# Reshaping a nanobody against a Leptospira MazG protein

The starting design is a nanobody modelled against one helix of a MazG nucleotide pyrophosphohydrolase domain protein from Leptospira weilii.

Target sequence: MIPNEVFEKIILERIRQESLREEGKFKYTAATPCLREELKLSILVEEVGEVAKCLNESQHGTHALEKELIQIMAVCLAWLESDSFR

Starting nanobody: QVQLVESGGGSVQAGGSLRLSCAASGVISSINAMGWFRQAPGKQREFVAAILIPSGYPYYADSVKGRFTITRDNAKNTMYLQMDSLKPEDTAVYYCNALSVDDDGDTDFYWGQGTQVTVSS

Folding the sequences together gives this model.
């Protein structure tokens, strides 16, 4: 069973990513209307790259890995919310 | 570093309305979003609504869309949840939440103590 805390973290990270788009730190999220599917994939692959960097550098520890995995899940959630699936 | 105080809970009959408030204090300049979660007895806590602090853009769970409205007062650092067309399944403890992002990109979550909402048929 997935802990309730994990679902909360994913939701909160999803909202954090939209707040950063609103501030101009991101141009878009995977939920942005009319965004090309290739760009949504690019956003996701970038987050996967952060996981790889975390593991390759061995400088982060398990908390850092959890953080990056939660970010991946939030990108997937944004994509599932988008007009691709409506 | 951030304190959240909820108010406005109570009992109401189905179809009625309530307005919840959540006042934020402390180091509030770093708050990027605020929101509401709820927990019914014996159930997991679930997302209800959130509002982005810079823009005021709202997000809603599907179960409350069209019935609940989240707003904020920037001058008072207070978030409101207007709950209309209430149903018995809305009965829960409602928790205010704030999301803070510091200069390093680290994220902190702050929770209020909760306020009870009871909707009777």
């Amino acid at each position: 069973m997935i802990p309730n805390e994990v679902f909360e973290k994913i939701i909160l990270e999803r909202i954090r990513q939209e707040s950063l788009r609103e501030e101009g730190k991101f141009k878009y999220t995977a939920a942005t209307p009319c965004l090309r599917e290739e760009l949504k994939l690019s956003i996701l692959v970038e987050e996967v790259g952060e996981v790889a960097k975390c593991l390759n550098e061995s400088q982060h520890g398990t908390h850092a890995l959890e953080k990056e995995l939660i970010q991946i899940m939030a990108v997937c959630l944004a994509w599932l919310e988008s007009d691709s699936f409506r | 570093q951030v304190q959240l105080v909820e108010s406005g809970g109570g009992s109401v009959q189905a179809g009625g309305s309530l307005r919840l408030s959540c006042a934020a204090s402390g180091v509030i300049s770093s708050i990027n979003a605020m929101g509401w979660f709820r927990q019914a007895p014996g159930k997991q806590r679930e997302f209800v609504a959130a509002i982005l602090i810079p823009s005021g853009y709202p997000y809603y769970a599907d179960s409350v869309k069209g019935r609940f409205t989240i707003t904020r007062d920037n001058a008072k650092n207070t978030m409101y949840l207007q709950m209309d067309s209430l149903k018995p399944e809305d009965t829960a403890v409602y928790y205010c939440n704030a999301l803070s992002v510091d200069d390093d990109g680290d994220t902190d979550f702050y929770w209020g103590q909760g306020t009870q909402v009871t909707v009777s048929s």

Numbering runs sequentially along each chain, without an antibody scheme. The binder's framework meets the start of the helix: Phe37 and Phe47 cover target Glu8, Ile11, Leu12 and Ile15, while Arg45 forms a salt bridge with Glu8. Further along, CDR3 lies over target Leu12 and Arg16, CDR2 reaches Glu18 and Glu22, and CDR1 meets Ser19 and Glu23.

Every structure and binding outcome here comes from computation, not measurement.

## Variant 1

It would seem that L52K, S55R, Y57H and G105Y leave predicted affinity lower. The CDR2 swaps replace Leu52, which rests on target Glu18, Ser19 and Glu22, and Ser55, which hydrogen-bonds to Glu22. Positive charges look suited to this acidic patch, but the variant has no reliable pose in which to check for salt bridges.

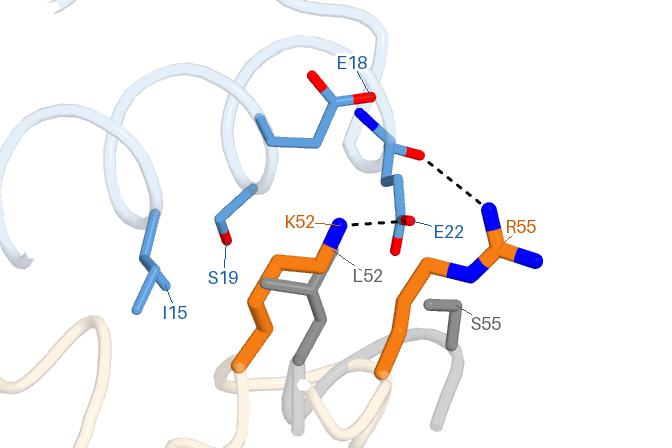
L52K and S55R near target Glu18, Ser19 and Glu22, with old side chains gray, new ones orange and target residues blue. Each close-up shows one of several predicted models, with close polar atoms joined by dashes; the discussion ignores those that don't recur across predictions.

## Variant 2

Following A50V, L52R, V101T and F109Q, the complex shows impaired binding in the prediction. All four original side chains are nonpolar and touch the helix, including Ala50 on target Ile15 and Phe109 on Leu12. Making most of them polar may weaken that packing, though the new arrangement is uncertain.

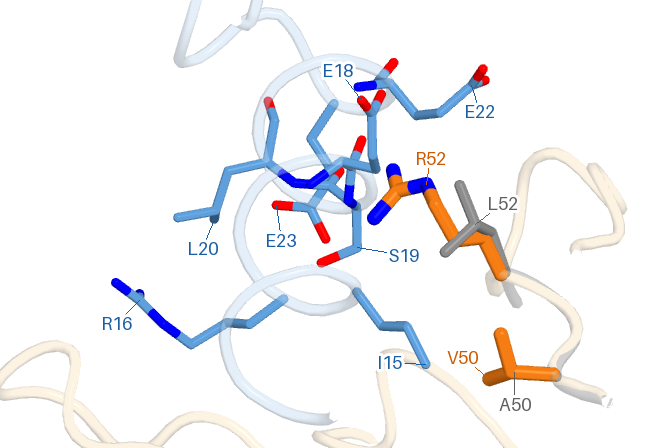
L52R and A50V, overlaid on the earlier pose, near target Ile15, Glu18, Ser19 and Glu22.

## Variant 3

Carrying Y59K, the binder is predicted to bind worse than the running best. Tyr59 in CDR2 lies against target Glu18. Lysine offers an opposite charge, but no dependable pose emerges, so the broad ring may be the more useful feature.

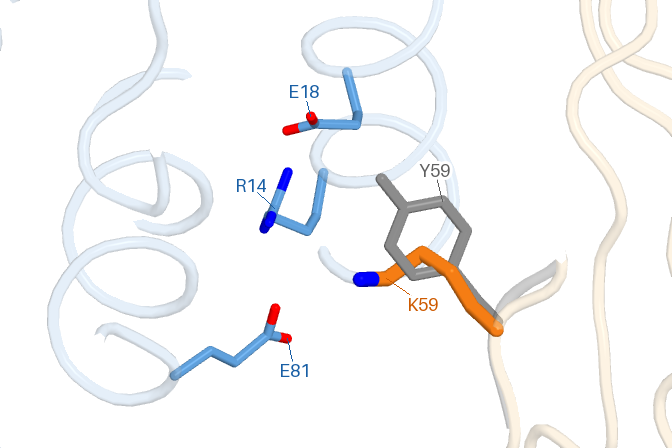
Y59K beside target Arg14, Glu18 and Glu81.

## Variant 4

The swaps N32K, V101S, D103S and F109L appear to lower computed affinity. They replace Asn32, which hydrogen-bonds to target Ser19 and Glu23, and shrink the CDR3 side chains covering Arg16 and Leu12. With the pose unresolved, no single swap can be blamed.

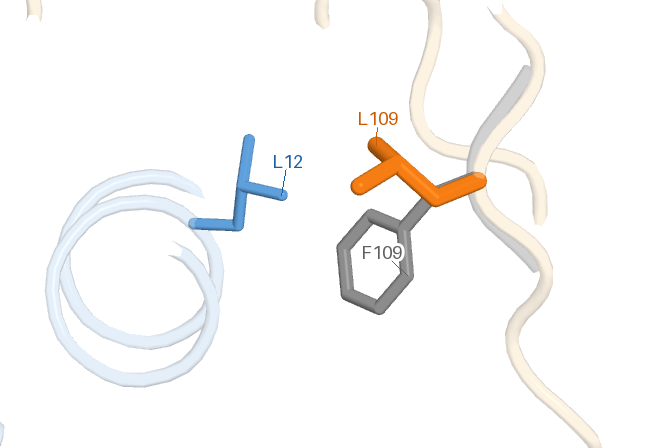
F109L, overlaid on the earlier pose, beside target Leu12.

## Variant 5

After S55R, Y59H, D106Q and T107N, modelled binding is impaired. Glutamine lacks the charge that lets Asp106 pair with target Lys67, and the other swaps alter residues touching Glu22, Glu18 and Arg16. Any of these might matter, since the new contacts cannot be established.

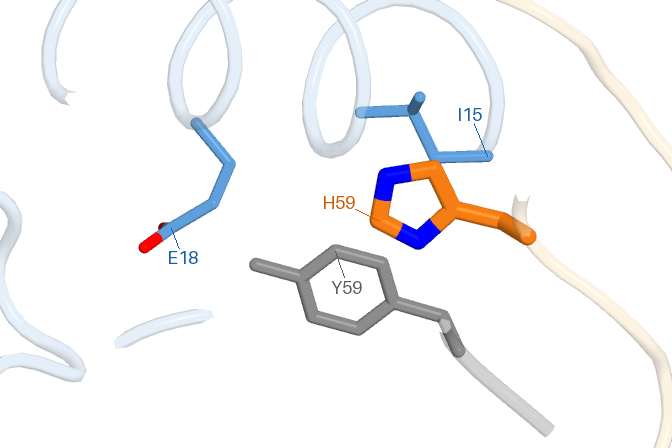
Y59H near target Ile15 and Glu18.

## Variant 6

With L52Y, N97S, L99S and V101S, the binder is expected to bind worse than the running best. Leu99 and Val101 give CDR3 a nonpolar surface against target Leu12 and Arg16. Serines would cover less of it, a plausible cost that the uncertain pose cannot confirm.

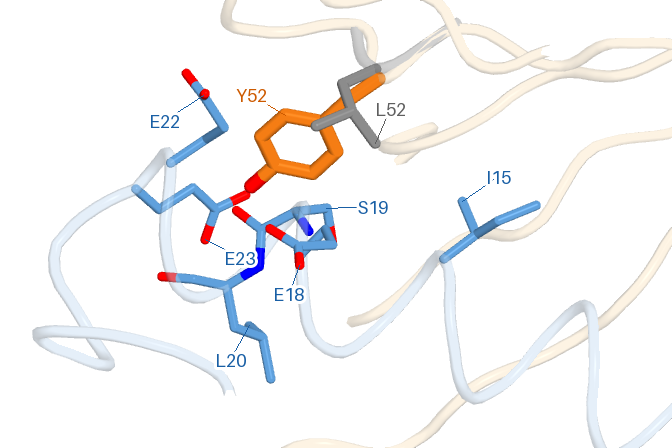
L52Y, overlaid on the earlier pose, near target Glu18, Ser19 and Glu22.

## Variant 7

It would seem that A33G leaves predicted affinity lower. Ala33 only grazes target Ile15, so lost contact explains little, and the variant finds no clear placement. Glycine may make the base of CDR1 too flexible.

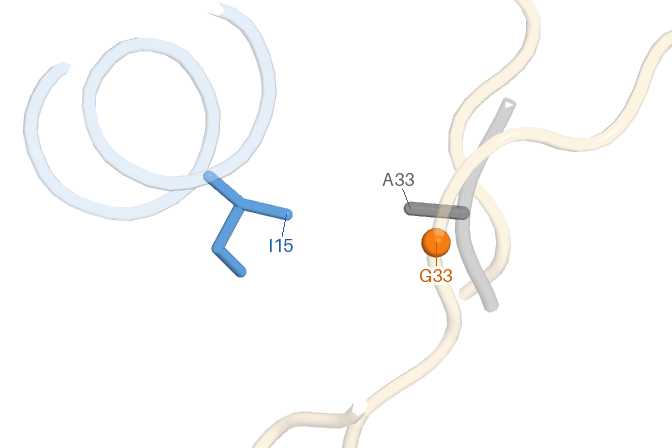
A33G beside target Ile15.

## Variant 8

Following N32F, A33I, A50V and S55L, computed binding falls. The binder loses the polar side chains that hydrogen-bond to target Ser19, Glu22 and Glu23, and adds bulk near Ile15. Either change could hurt, but the modelled complex is too uncertain to separate them.

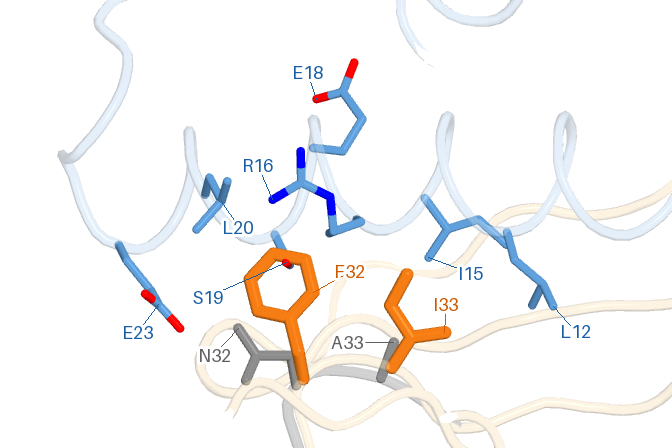
N32F and A33I, overlaid on the earlier pose, near target Ile15, Ser19 and Glu23.

## Variant 9

Carrying S55L alone, the binder is predicted to bind worse than the running best. Leucine has no hydroxyl to offer target Glu22. No firm pose results, but the loss suggests that a small hydrogen-bond donor suits this position.

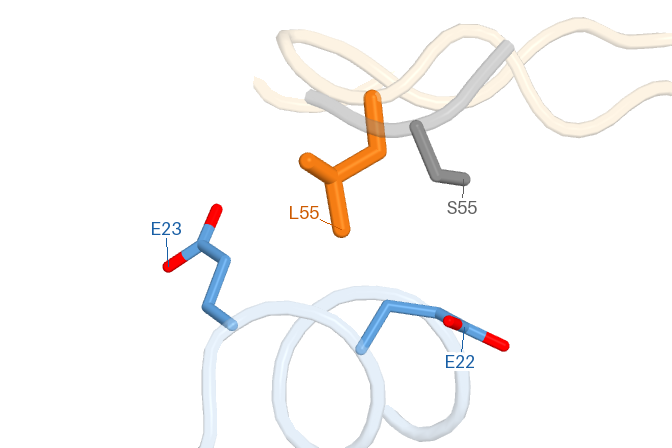
S55L beside target Glu22 and Glu23.

## Variant 10

Together, N32E, A33S, L52Y and V101T seem to leave predicted affinity about where it was. This is unexpected, because binder Glu32 would bring negative charge toward target Glu23. The contacts offer no explanation, as the placement is unreliable, and the starting design remains the running best.

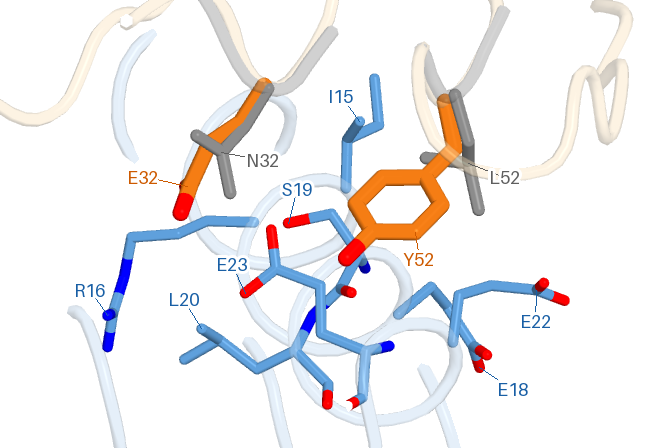
L52Y and N32E, overlaid on the earlier pose, near target Glu18, Ser19, Glu22 and Glu23.

## Variant 11

After A50S, L52M, V101F and T107I, the modelled complex shows impaired binding. The swaps put a hydroxyl where Ala50 meets target Ile15 and enlarge both Val101 and Thr107, which touch Arg16. Mismatched polarity or crowding is possible, though no trustworthy pose shows either.

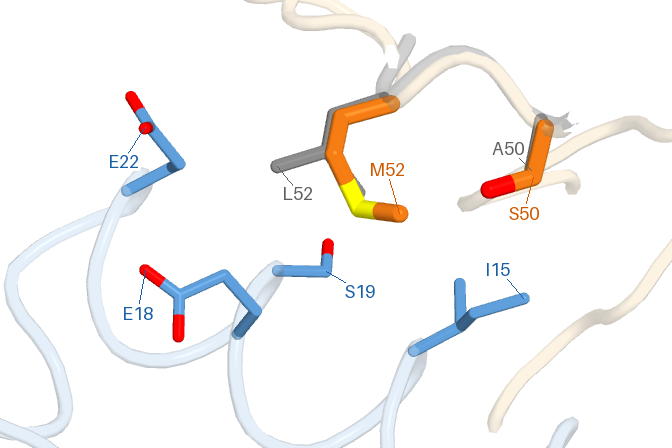
L52M and A50S near target Ile15, Glu18, Ser19 and Glu22.

## Variant 12

With N32H, A33W, L52T and F109M, the binder is expected to bind worse than the running best. Tryptophan needs much more room than Ala33 near target Ile15, and methionine removes the ring lying on Leu12. Their effects cannot be separated, and the pose is unsettled.

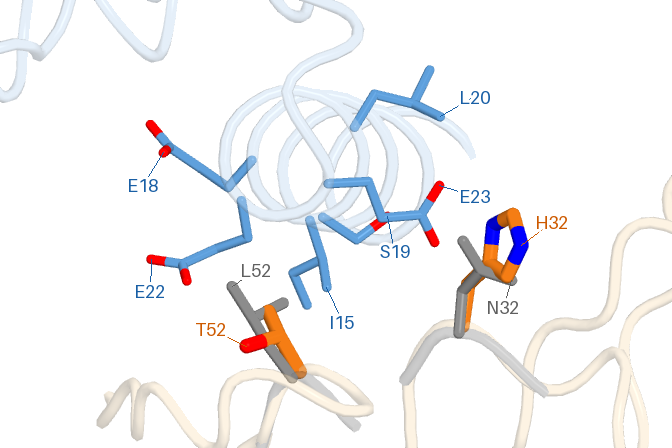
L52T and N32H, overlaid on the earlier pose, near target Glu18, Ser19, Glu22 and Glu23.

## Variant 13

It would seem that P54K leaves predicted affinity higher. Pro54 in CDR2 merely brushes target Glu23. Lys54 rests against target Glu22, hydrogen-bonds to its backbone, and makes another hydrogen bond to it through its own backbone. Ser55 gains a backbone hydrogen bond to Glu22 too, although Leu99 loses contact with Leu12.

Proline has no backbone NH to donate, so replacing it probably helps the loop grip the glutamate. No salt bridge appears, suggesting that charge is not the whole story. P54K is carried forward.

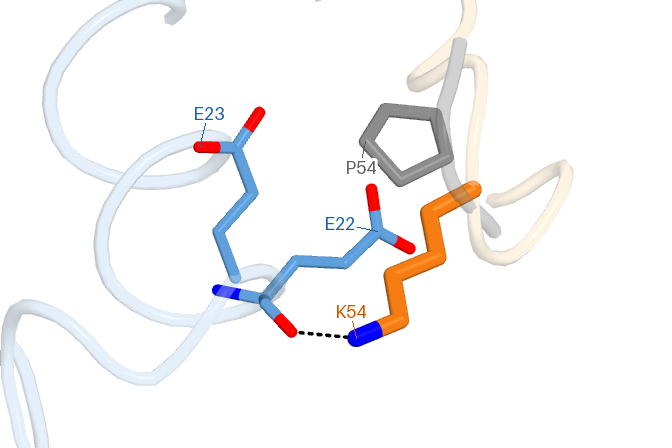
P54K beside target Glu22 and Glu23.

## Variant 14

Following F109Y, the complex shows improved binding in the prediction. Tyr109 covers target Leu12 as phenylalanine did. Nearby, framework Trp111 gains contact with target Glu8, while Ser55 stops packing against Glu22. The added hydroxyl has no evident partner, so the gain may reflect a subtle reseating of the binder. F109Y joins P54K in the running best.

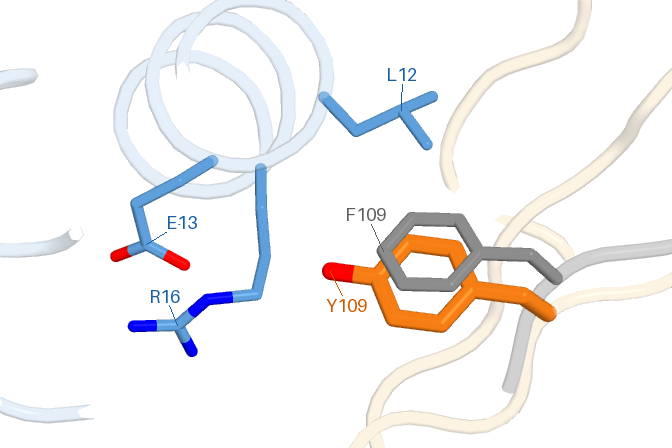
F109Y near target Leu12, Glu13 and Arg16.

## Variant 15

Carrying Y109R, the binder is predicted to bind worse than the running best. Arg109 still touches target Leu12 and even hydrogen-bonds to its backbone, and Gln44 gains a bond to target Asn4. However, Val101 leaves target Arg16, and the backbone bond to target Lys25 passes from Asp102 to Asp103. An aromatic ring apparently supports CDR3 packing better, so Tyr109 stays.

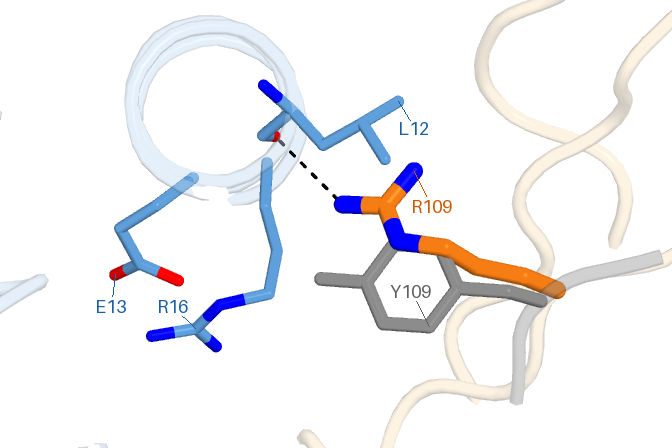
Y109R near target Leu12, Glu13 and Arg16.

## Variant 16

The swap I53V appears to leave computed affinity about the same. Both side chains sit at the fringe of the interface, scarcely reaching target Glu22. Binder Asp102 loses its backbone bond to target Lys25 without evident cost. Ile53 is retained.

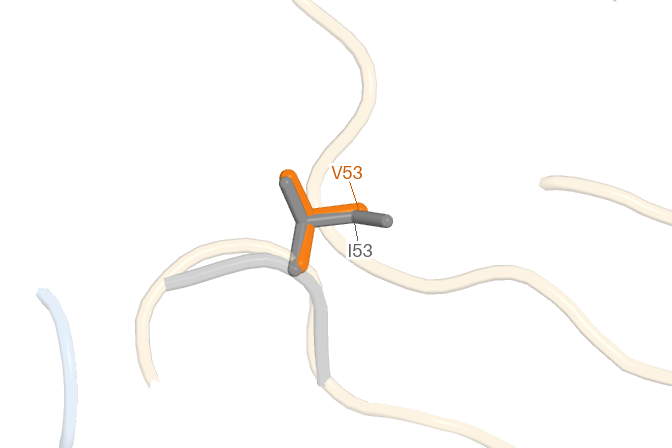
I53V, with no target residue close enough to be drawn.

## Variant 17

After A33V, predicted binding is severely impaired. Val33 makes fuller contact with target Ile15 than alanine does, but the binder shifts. Tyr59 and Leu99 gain contacts with target Ile15 and Leu12, respectively, while Leu52 and Lys54 lose their packing on Glu22 and the Lys54 backbone bond to it breaks. The branched side chain seems to act as a wedge, gaining local contact at the expense of the CDR2 grip. Ala33 stays.

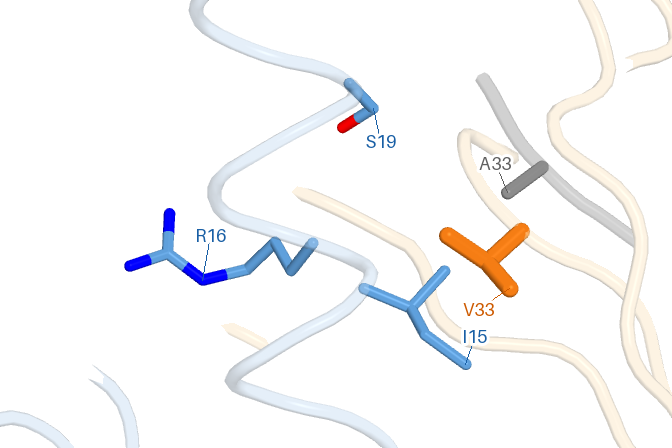
A33V near target Ile15, Arg16 and Ser19.

## Variant 18

With G105D, the binder is expected to bind much like the running best. Gly105 in CDR3 hardly reaches target Arg16, whereas Asp105 forms a salt bridge with Lys25, in the loop beyond the helix. Exposed charge pairs compete with water, which may explain the lack of gain. The running best is unchanged.

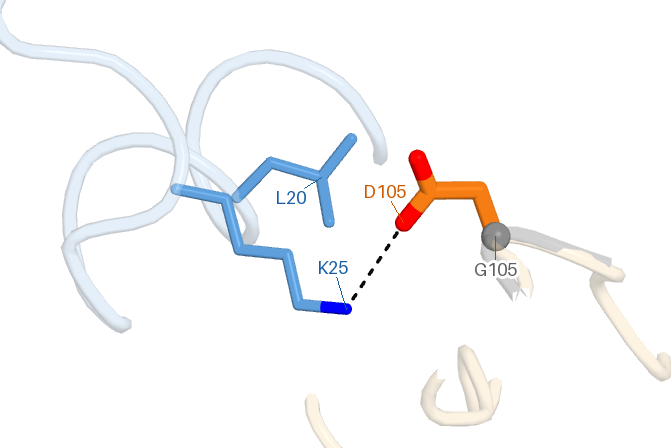
G105D near target Leu20 and Lys25.

## Variant 19

It would seem that S30Y, N32K, V101I and G105D leave predicted affinity higher. In the running best, Asn32 only skims target Ser19 and Glu23, whereas Lys32 lies against Glu23 and forms a salt bridge. Ile101 keeps valine's contact with target Leu20 but gives up Arg16. Asp105 rests on target Lys25 and pairs with its charge, while position 30 has no steady contact before or after. Leu52 leaves target Ser19, and Asp102 loses its backbone bond to Lys25.

Complementary charges around the helix end plausibly help, but no swap earns individual credit: G105D is neutral alone, and N32K also appears in the poorer variant 4. All four are carried forward.

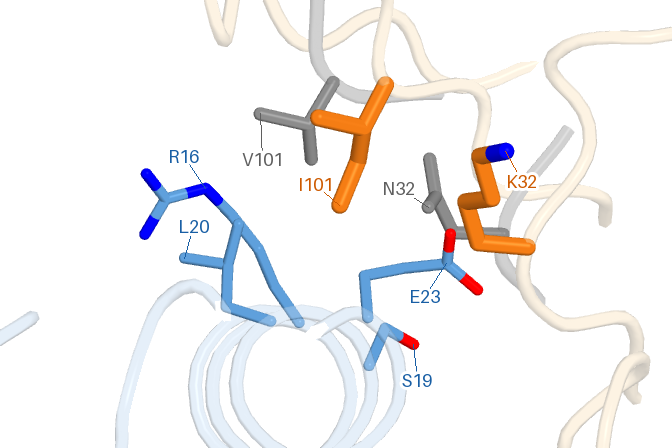
V101I and N32K near target Arg16, Ser19, Leu20 and Glu23.

## The overall best design

Variant 19 is the overall best, combining S30Y, N32K, P54K, V101I, G105D and F109Y. It is predicted to bind far better than the start, with a confidently modelled interface.

Final sequence: QVQLVESGGGSVQAGGSLRLSCAASGVISYIKAMGWFRQAPGKQREFVAAILIKSGYPYYADSVKGRFTITRDNAKNTMYLQMDSLKPEDTAVYYCNALSIDDDDDTDYYWGQGTQVTVSS

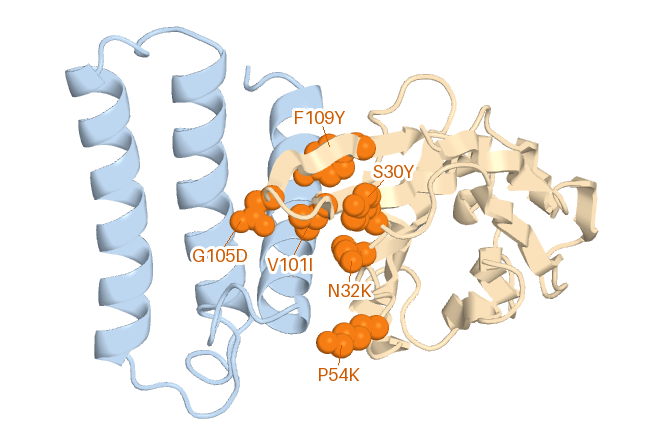
The final complex, with the target pale blue, the binder pale orange and side chains that differ from the start shown as orange spheres.

## What this target wants from a binder

The predictions favor nonpolar cover along the helix. Binder Phe37, Phe47 and Ala50 meet target Ile11, Leu12 and Ile15, while Leu99, Ile101 and Thr107 cover Ile15, Arg16 and Leu20. Position 109 does best with an aromatic ring over target Leu12, preferably tyrosine. At target Glu8, Arg45 supplies a salt bridge and Trp111 adds packing.

Toward the helix end, they favor a polar grip on target Glu22, with a backbone donor at position 54, as in lysine, and a small hydroxyl at 55, supported by Leu52. Binder Lys32 and Asp105 complement target Glu23 and Lys25, though their benefit appears only within a combination.

The predictions discourage glycine or valine in place of Ala33, leucine at 55, lysine in place of Tyr59, and arginine at 109. Above all, they argue against added bulk that gains a local contact while pulling CDR2 away from target Glu22.